# A nanobody against a DNA methyltransferase domain

A tryptophan in a loop near the end of the target chain is the landmark of this binding site. It shares the surface with nearby loop residues and with helices that mix hydrophobic and polar side chains. The target is a bacterial 6-O-methylguanine DNA methyltransferase DNA binding domain protein, and the binder is a nanobody.

Target sequence: MAVDIASFRKDVYSIVASIPRGRVLSYGQVAWLTGHPTHCRLVGSVLHGAAESDGLPCHRVVNSAGRTVPGWQEQRRLLEAEGITFRPNGCVDMKKWQWKLE

Starting nanobody: EVQLVESGGGLVQPGGSLRLSCAASGFKDFKLYYIHWVRRAPGKGEELVARIHPLLGSTYYADSVKGRFTISADISKNTAYLQMNSLRVEDTAVYYCARSLGAPPDDSDFSPADHWGQGTLVTVSS

Predicted starting complex, target first:
Amino acid sequence: MAVDIASFRKDVYSIVASIPRGRVLSYGQVAWLTGHPTHCRLVGSVLHGAAESDGLPCHRVVNSAGRTVPGWQEQRRLLEAEGITFRPNGCVDMKKWQWKLE
Amino acid sequence: EVQLVESGGGLVQPGGSLRLSCAASGFKDFKLYYIHWVRRAPGKGEELVARIHPLLGSTYYADSVKGRFTISADISKNTAYLQMNSLRVEDTAVYYCARSLGAPPDDSDFSPADHWGQGTLVTVSS
């Protein structure tokens, strides 16, 4: 099923804006919450273009293993400022910090 | 504990209106859950009537109720509503609300619902 990109972007932004300080979601979780669980790559594309002026906490989205965006050095610093801890392999400790949605 | 409590059912004449409420409690984040209204008529299976995502605002309606029923949500009250107008005898059923965190791939599917209310009876009769 083709996804309306403008509607999808709006939904992704709404979900990401709702992530509490000190918690993370994976791209797959964001996609699932939009009702489009097979579109996690499109979540990444949508967030890549997000403007900082909107105050969107894009840094709170990581992959399923807890890996931050390659080349975005500030993402880890932003997460650590929220109290989020990383495992020795450089990934967010997802057991501790993944937002528990039940 | 998660609870969903329906109210607002009753006896109404054809052409009348009712407003059903689904009050949620024990949800960690009510606004992130799809809320479904499902009905079961005597001798019939379950039919998805309407669904809303409170945060995203998206809605779905069965063809049988489009233009007559309106689903809405009030996040501040953790409550979803089903406004039913122009009621017909065939709308007679027990109406249940249910929740799911993710939508099923098919708009009419409610199989991922994990919690259900007790139901409220709507009878449309002259």

Every structure and every verdict on binding here comes from computation, not from experiment. Residues are numbered sequentially along each chain, without an antibody numbering scheme. Each mutant is made from and compared with the working design, meaning the best one so far.

## CDR2 and its neighbours across the site

Q: Binder Leu55, in CDR2, rests against Ser14 and Ile15 on a target helix. What does L55M do?

A: The mutant is a far poorer predicted binder. It cannot be placed reliably on the target, so its contacts are unknown. Methionine is also hydrophobic, but it is longer and unbranched, which suggests that leucine's shape matters here.

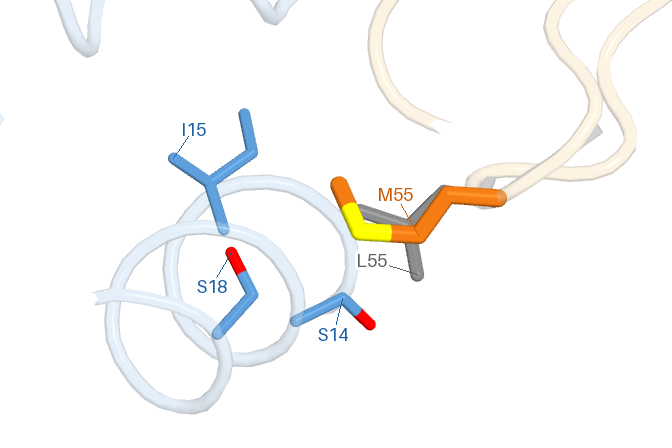
L55M is shown beside target Ser14, Ile15 and Ser18, with the old side chain gray, the new one orange and the target's residues blue. Only one of the repeated predictions is pictured each time, with dashes for its possible hydrogen bonds; the text counts only contacts that most of the models share.

Q: Binder Leu32 in CDR1 lies against the landmark tryptophan, target Trp99, while Ala103 in CDR3 grazes target Gly35. How do L32F and A103V fare together?

A: They make a much poorer predicted binder, with no dependable binding geometry. Both changes add bulk, and either could crowd the interface.

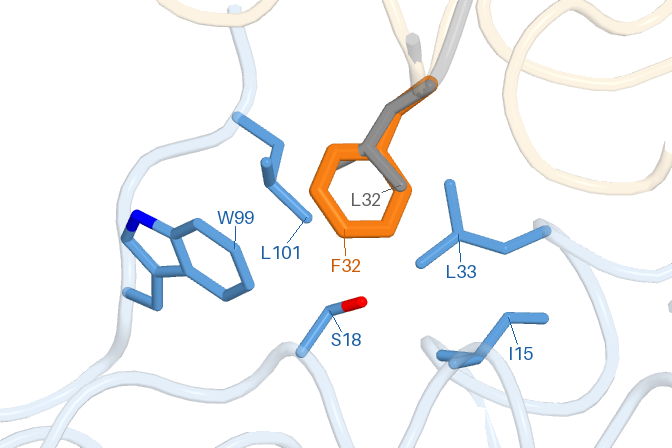
L32F is shown among target Ile15, Leu33, Trp99 and Leu101.

Q: In CDR1, binder Lys31 only brushes target Ser18. In CDR3, binder Leu101 sits against target Trp32, Leu33 and the target's own Leu101. What follows from K31N with L101Y?

A: This is a poorer predicted binder, and its position on the target is uncertain. Tyrosine may fit the hydrophobic patch less well than leucine, although losing the lysine could also contribute.

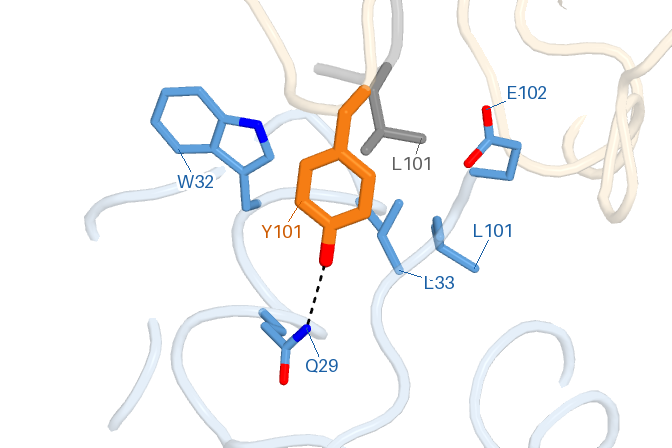
Binder change L101Y appears with target Trp32, Leu33, Leu101 and Glu102.

Q: Binder Lys28 in CDR1 touches target Glu102, and Leu56 in CDR2 leans on target Asp11 and Ile15. What about K28T with L56H?

A: The result is a far poorer predicted binder that finds no clear placement. Histidine brings a polar ring to a contact with isoleucine, and threonine removes a positive charge near a glutamate. Either might be costly.

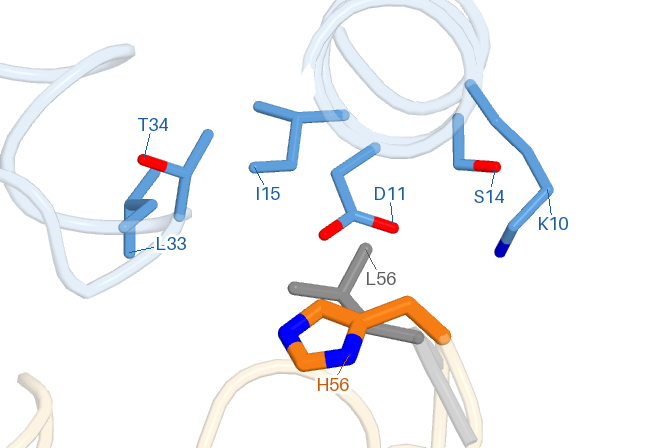
L56H, laid onto the earlier design's pose, is shown near target Asp11, Ser14 and Ile15.

Q: Suppose binder Leu55, against target Ser14 and Ile15, becomes its isomer. How does L55I compare?

A: It is a much poorer predicted binder, with no trustworthy arrangement to inspect. Isoleucine keeps the size and hydrophobicity but branches closer to the backbone, so shape is again the likely issue.

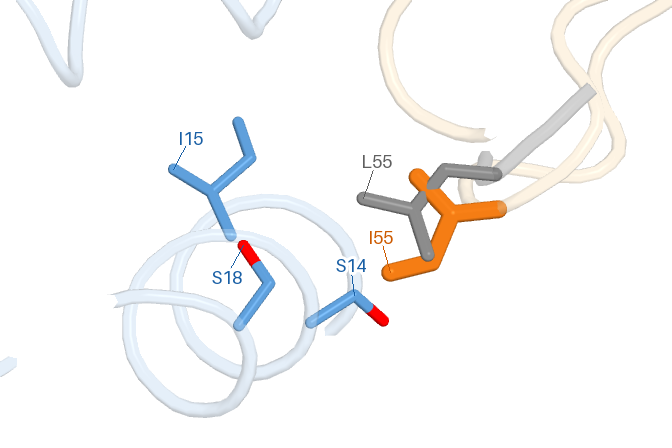
L55I is shown with target Ser14, Ile15 and Ser18.

Q: Binder Leu55 meets both a polar residue, target Ser14, and a nonpolar one, Ile15. What happens with L55N?

A: A far poorer predicted binder results, and its contacts cannot be assigned. Asparagine branches where leucine does, but its amide is probably a poor partner for Ile15.

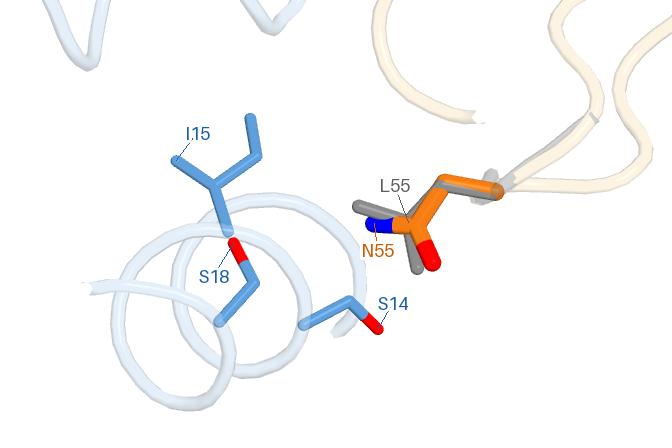
L55N is overlaid on the earlier design's pose beside target Ser14, Ile15 and Ser18.

## CDR3, CDR2 and the target helices

Q: Binder Gly102 in CDR3 makes only glancing contact with target Trp32. What does G102L bring?

A: It gives a poorer predicted binder whose docking is unresolved. The loop may need glycine's backbone freedom, or there may be little room for a side chain.

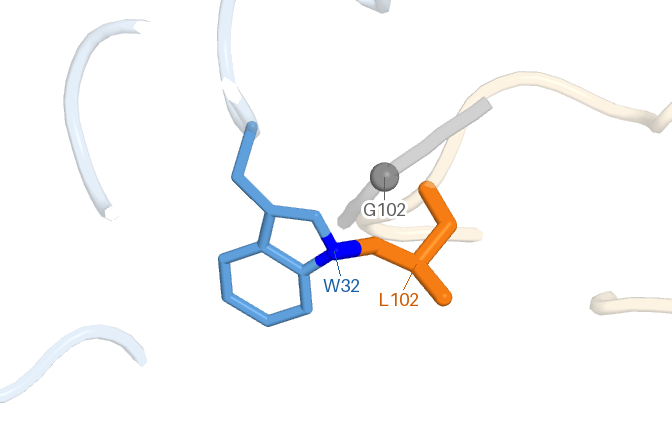
G102L is shown next to target Trp32.

Q: Binder Leu101 covers target Trp32, Leu33 and Leu101, with binder Gly102 just reaching Trp32. How does L101S with G102I turn out?

A: The pair yields a much poorer predicted binder, without a reliable placement. Serine gives up hydrophobic surface and isoleucine restricts the backbone, so both are plausible causes.

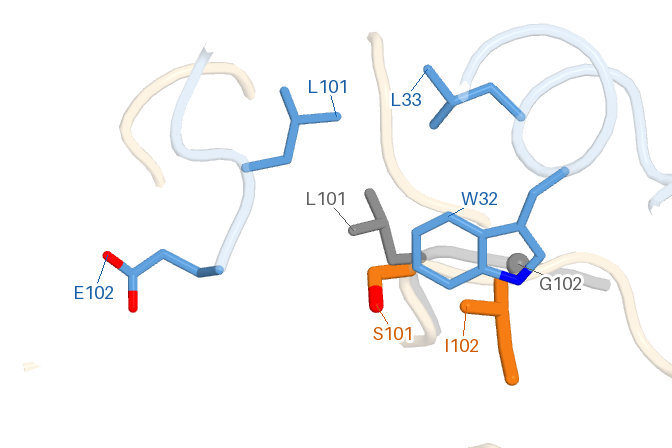
L101S and G102I, laid onto the earlier design's pose, appear with target Trp32, Leu33 and Leu101.

Q: Back in CDR2, what if L55W puts an aromatic side chain where binder Leu55 meets target Ser14 and Ile15?

A: The mutant is a far poorer predicted binder, and no convincing complex emerges. The broad indole is probably hard to accommodate in a spot that suits leucine.

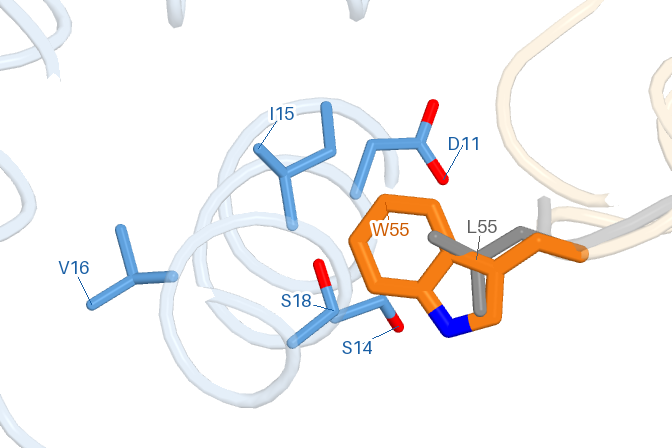
L55W is superimposed on the earlier design's pose near target Asp11, Ser14, Ile15 and Ser18.

## Around the target's tryptophans

Q: Binder Leu32 in CDR1 presses against target Trp99. What is the effect of L32M?

A: This is a better predicted binder, and it becomes the working design. Met32 keeps the contact with target Trp99 and also reaches Ile15 and Leu101. Elsewhere, binder Asp29 gains contact with target Leu101, and binder Tyr33 forms a hydrogen bond to the backbone of target Glu102.

A flexible, unbranched chain can plausibly thread between the helix and the loop in a way that branched leucine or rigid phenylalanine cannot. The same substitution fares badly at binder position 55, so a swap is only as conservative as its surroundings allow.

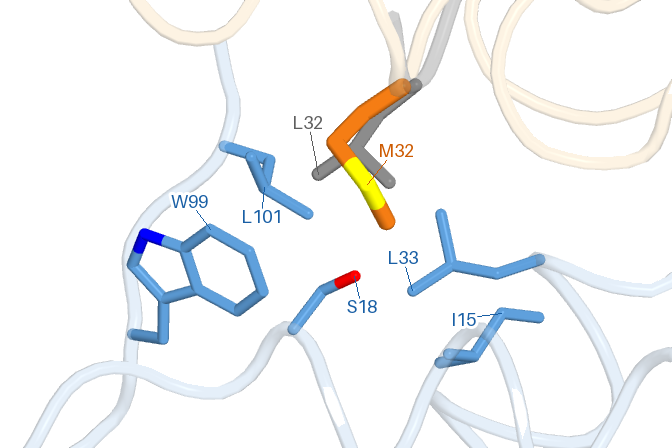
L32M is shown among target Ile15, Leu33, Trp99 and Leu101.

Q: With Met32 in place, binder Tyr34 in CDR1 lightly touches target Thr34 and Gly35. What does Y34E do?

A: It makes a much poorer predicted binder. Glu34 holds no lasting contact, the nanobody shifts, and binder Leu101 loses target Trp32. The tyrosine may support the neighbouring loops, or a charge may be unwelcome here. Light contact does not make a residue dispensable.

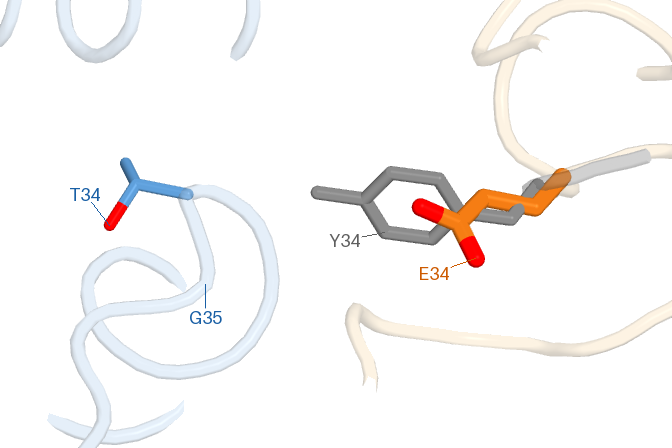
Y34E is shown beside target Thr34 and Gly35.

Q: Binder Leu101 still nestles against target Trp32, Leu33 and Leu101. How does L101Y behave as the only change to the working design?

A: The outcome is a far poorer predicted binder. Tyr101 keeps target Trp32 and Leu101 and reaches Glu102, but loses Leu33. The longer, flatter side chain seems to trade a snug hydrophobic contact for a less useful one.

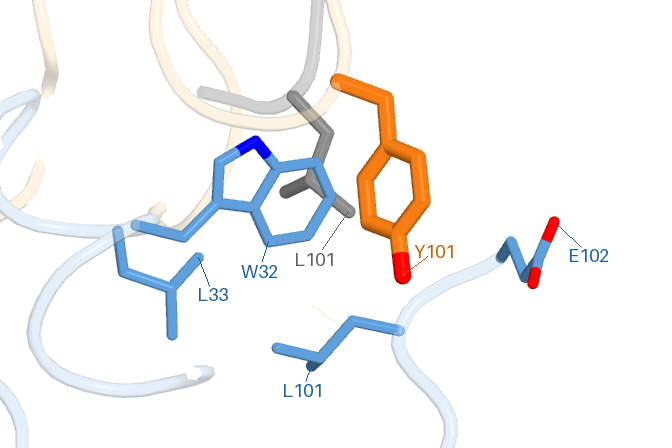
Binder change L101Y is shown against target Trp32, Leu33, Leu101 and Glu102.

## The helix face beneath CDR2

Q: Binder Tyr34 skims target Thr34 and Gly35, while Leu55 lies on target Ser14 and Ile15. What comes of Y34A with L55Q?

A: Together they give a much poorer predicted binder that cannot be positioned with confidence. Other single changes at each position are costly, so either the missing ring or the new amide could be responsible.

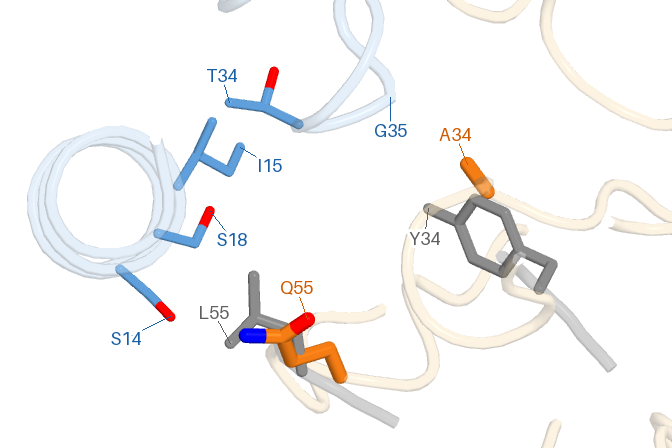
L55Q and Y34A appear with target Ser14, Ile15, Thr34 and Gly35.

Q: Binder Asp107 in CDR3 has no persistent partner on the target, whereas Leu55 has target Ser14 and Ile15. How do L55R and D107G fare?

A: This mutant is a far poorer predicted binder, with its binding mode left undefined. A long, charged arginine would fit the pattern of unsuitable replacements for Leu55, though the two changes are not separated here.

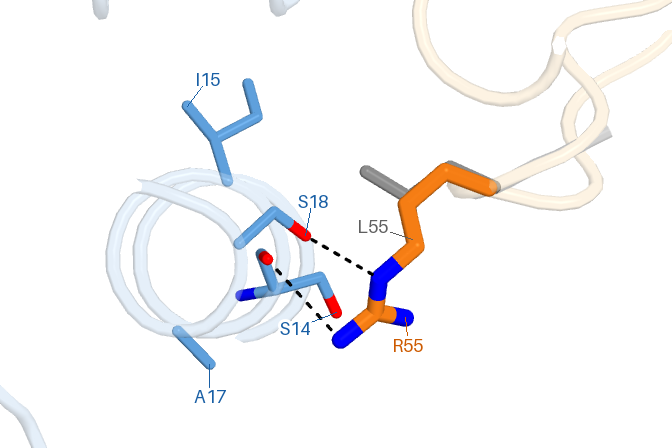
L55R is shown near target Ser14, Ile15, Ala17 and Ser18.

## CDR1 and the target's tail

Q: Binder Asp29 in CDR1 lies against target Trp99 and Leu101. What does D29F do there?

A: It produces a much poorer predicted binder. Phe29 touches the same residues as the aspartate. Binder Tyr33 lets go of target Glu102 and hydrogen-bonds to the backbone of target Leu101 instead. The ring gains no new partner, but the contacts do not explain so large a drop.

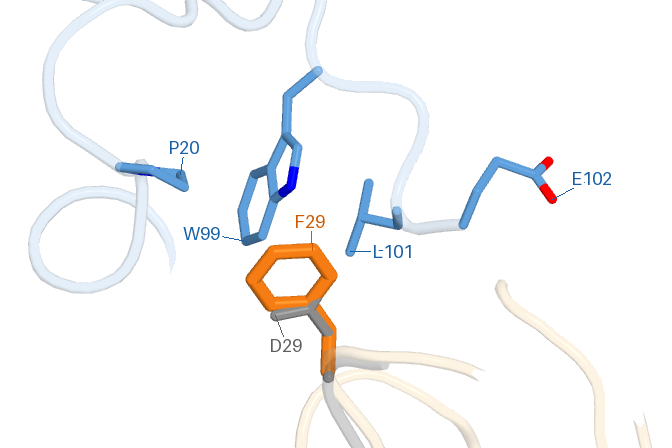
D29F is shown with target Pro20, Trp99, Leu101 and Glu102.

Q: Binder Tyr33 in CDR1 and Arg99 in CDR3 both hydrogen-bond to the backbone of target Glu102, and Tyr33 also rests against that residue. What happens with Y33F and R99Y?

A: The mutant is a far poorer predicted binder. Phe33 touches target Trp32, Leu101 and Glu102, Tyr99 finds no stable contact, and both original hydrogen bonds disappear. Binder Lys28 now touches target Glu102 and binder Asp29 bonds to its backbone, but binder Leu101 loses its whole hydrophobic patch. Those losses probably outweigh the gains, with neither change singled out.

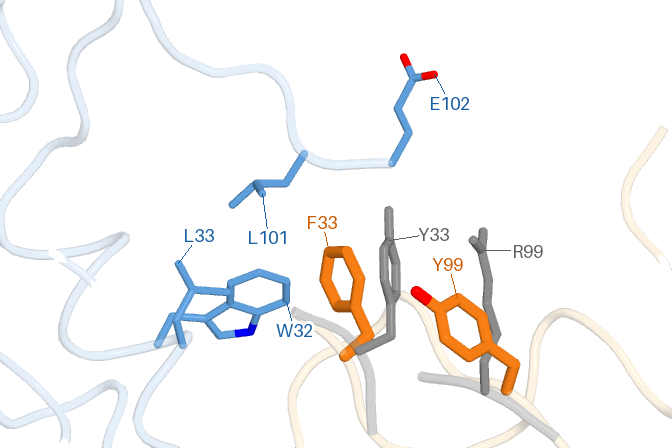
Y33F and R99Y are shown near target Trp32, Leu33, Leu101 and Glu102.

Q: Binder Asp29 contacts target Trp99 and Leu101, and binder Asp107 has no regular contact. What about D29W with D107G?

A: The pair makes a better predicted binder, and both changes are kept. Trp29 spreads across target Pro20, Trp99, Leu101 and Glu102 and hydrogen-bonds to the Glu102 backbone. Gly107 has no steady partner, but nearby binder Pro105 now settles against target Gly35 and His36. Binder Tyr33 leaves target Glu102 for the backbone of target Leu101, as it does with D29F, so that switch alone cannot explain either outcome.

Tryptophan offers more reach than phenylalanine and a ring NH that can donate a hydrogen bond, while glycine may let CDR3 relax toward the target. Neither change is tried alone, so the credit cannot be divided.

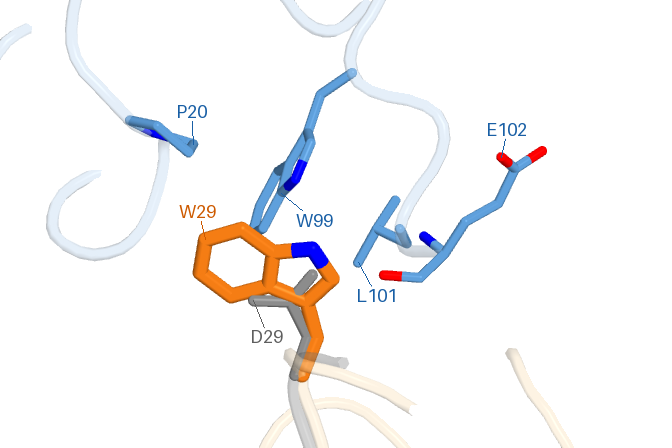
D29W is shown with target Pro20, Trp99, Leu101 and Glu102.

## The whole interface

The best design overall carries L32M, D29W and D107G. It is a far better predicted binder than the starting nanobody, and its interface is modelled with moderate confidence.

Final nanobody: EVQLVESGGGLVQPGGSLRLSCAASGFKWFKMYYIHWVRRAPGKGEELVARIHPLLGSTYYADSVKGRFTISADISKNTAYLQMNSLRVEDTAVYYCARSLGAPPDGSDFSPADHWGQGTLVTVSS

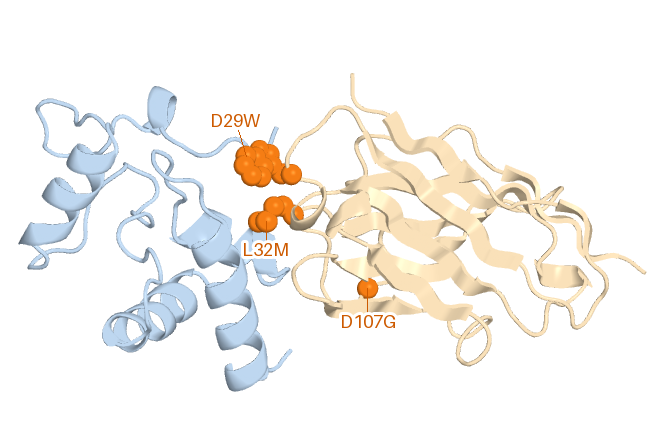
The final complex is shown with the target pale blue, the binder pale orange and the side chains that differ from the start as orange spheres.

The predictions favor closely fitted hydrophobic side chains, backed by hydrogen bonds to the backbone of the target's tail. In CDR1, that means flexible Met32 between target Ile15, Trp99 and Leu101, with Tyr33 as a hydrogen-bonding partner and Tyr34 retained. They also favor broad, aromatic Trp29, at least when paired with Gly107. In CDR2, Leu55 and Leu56 cover the helix around target Ile15. In CDR3, binder Leu101 fits against target Trp32 and Leu33, Gly102 stays small, and Pro105 meets target Gly35 and His36.

The predictions argue against replacing binder Leu55, even with a close relative, and against glutamate at binder position 34, tyrosine at 101 or a bulky residue at 102. They also disfavor phenylalanine at 29, where it adds hydrophobic bulk without reaching any new part of the target.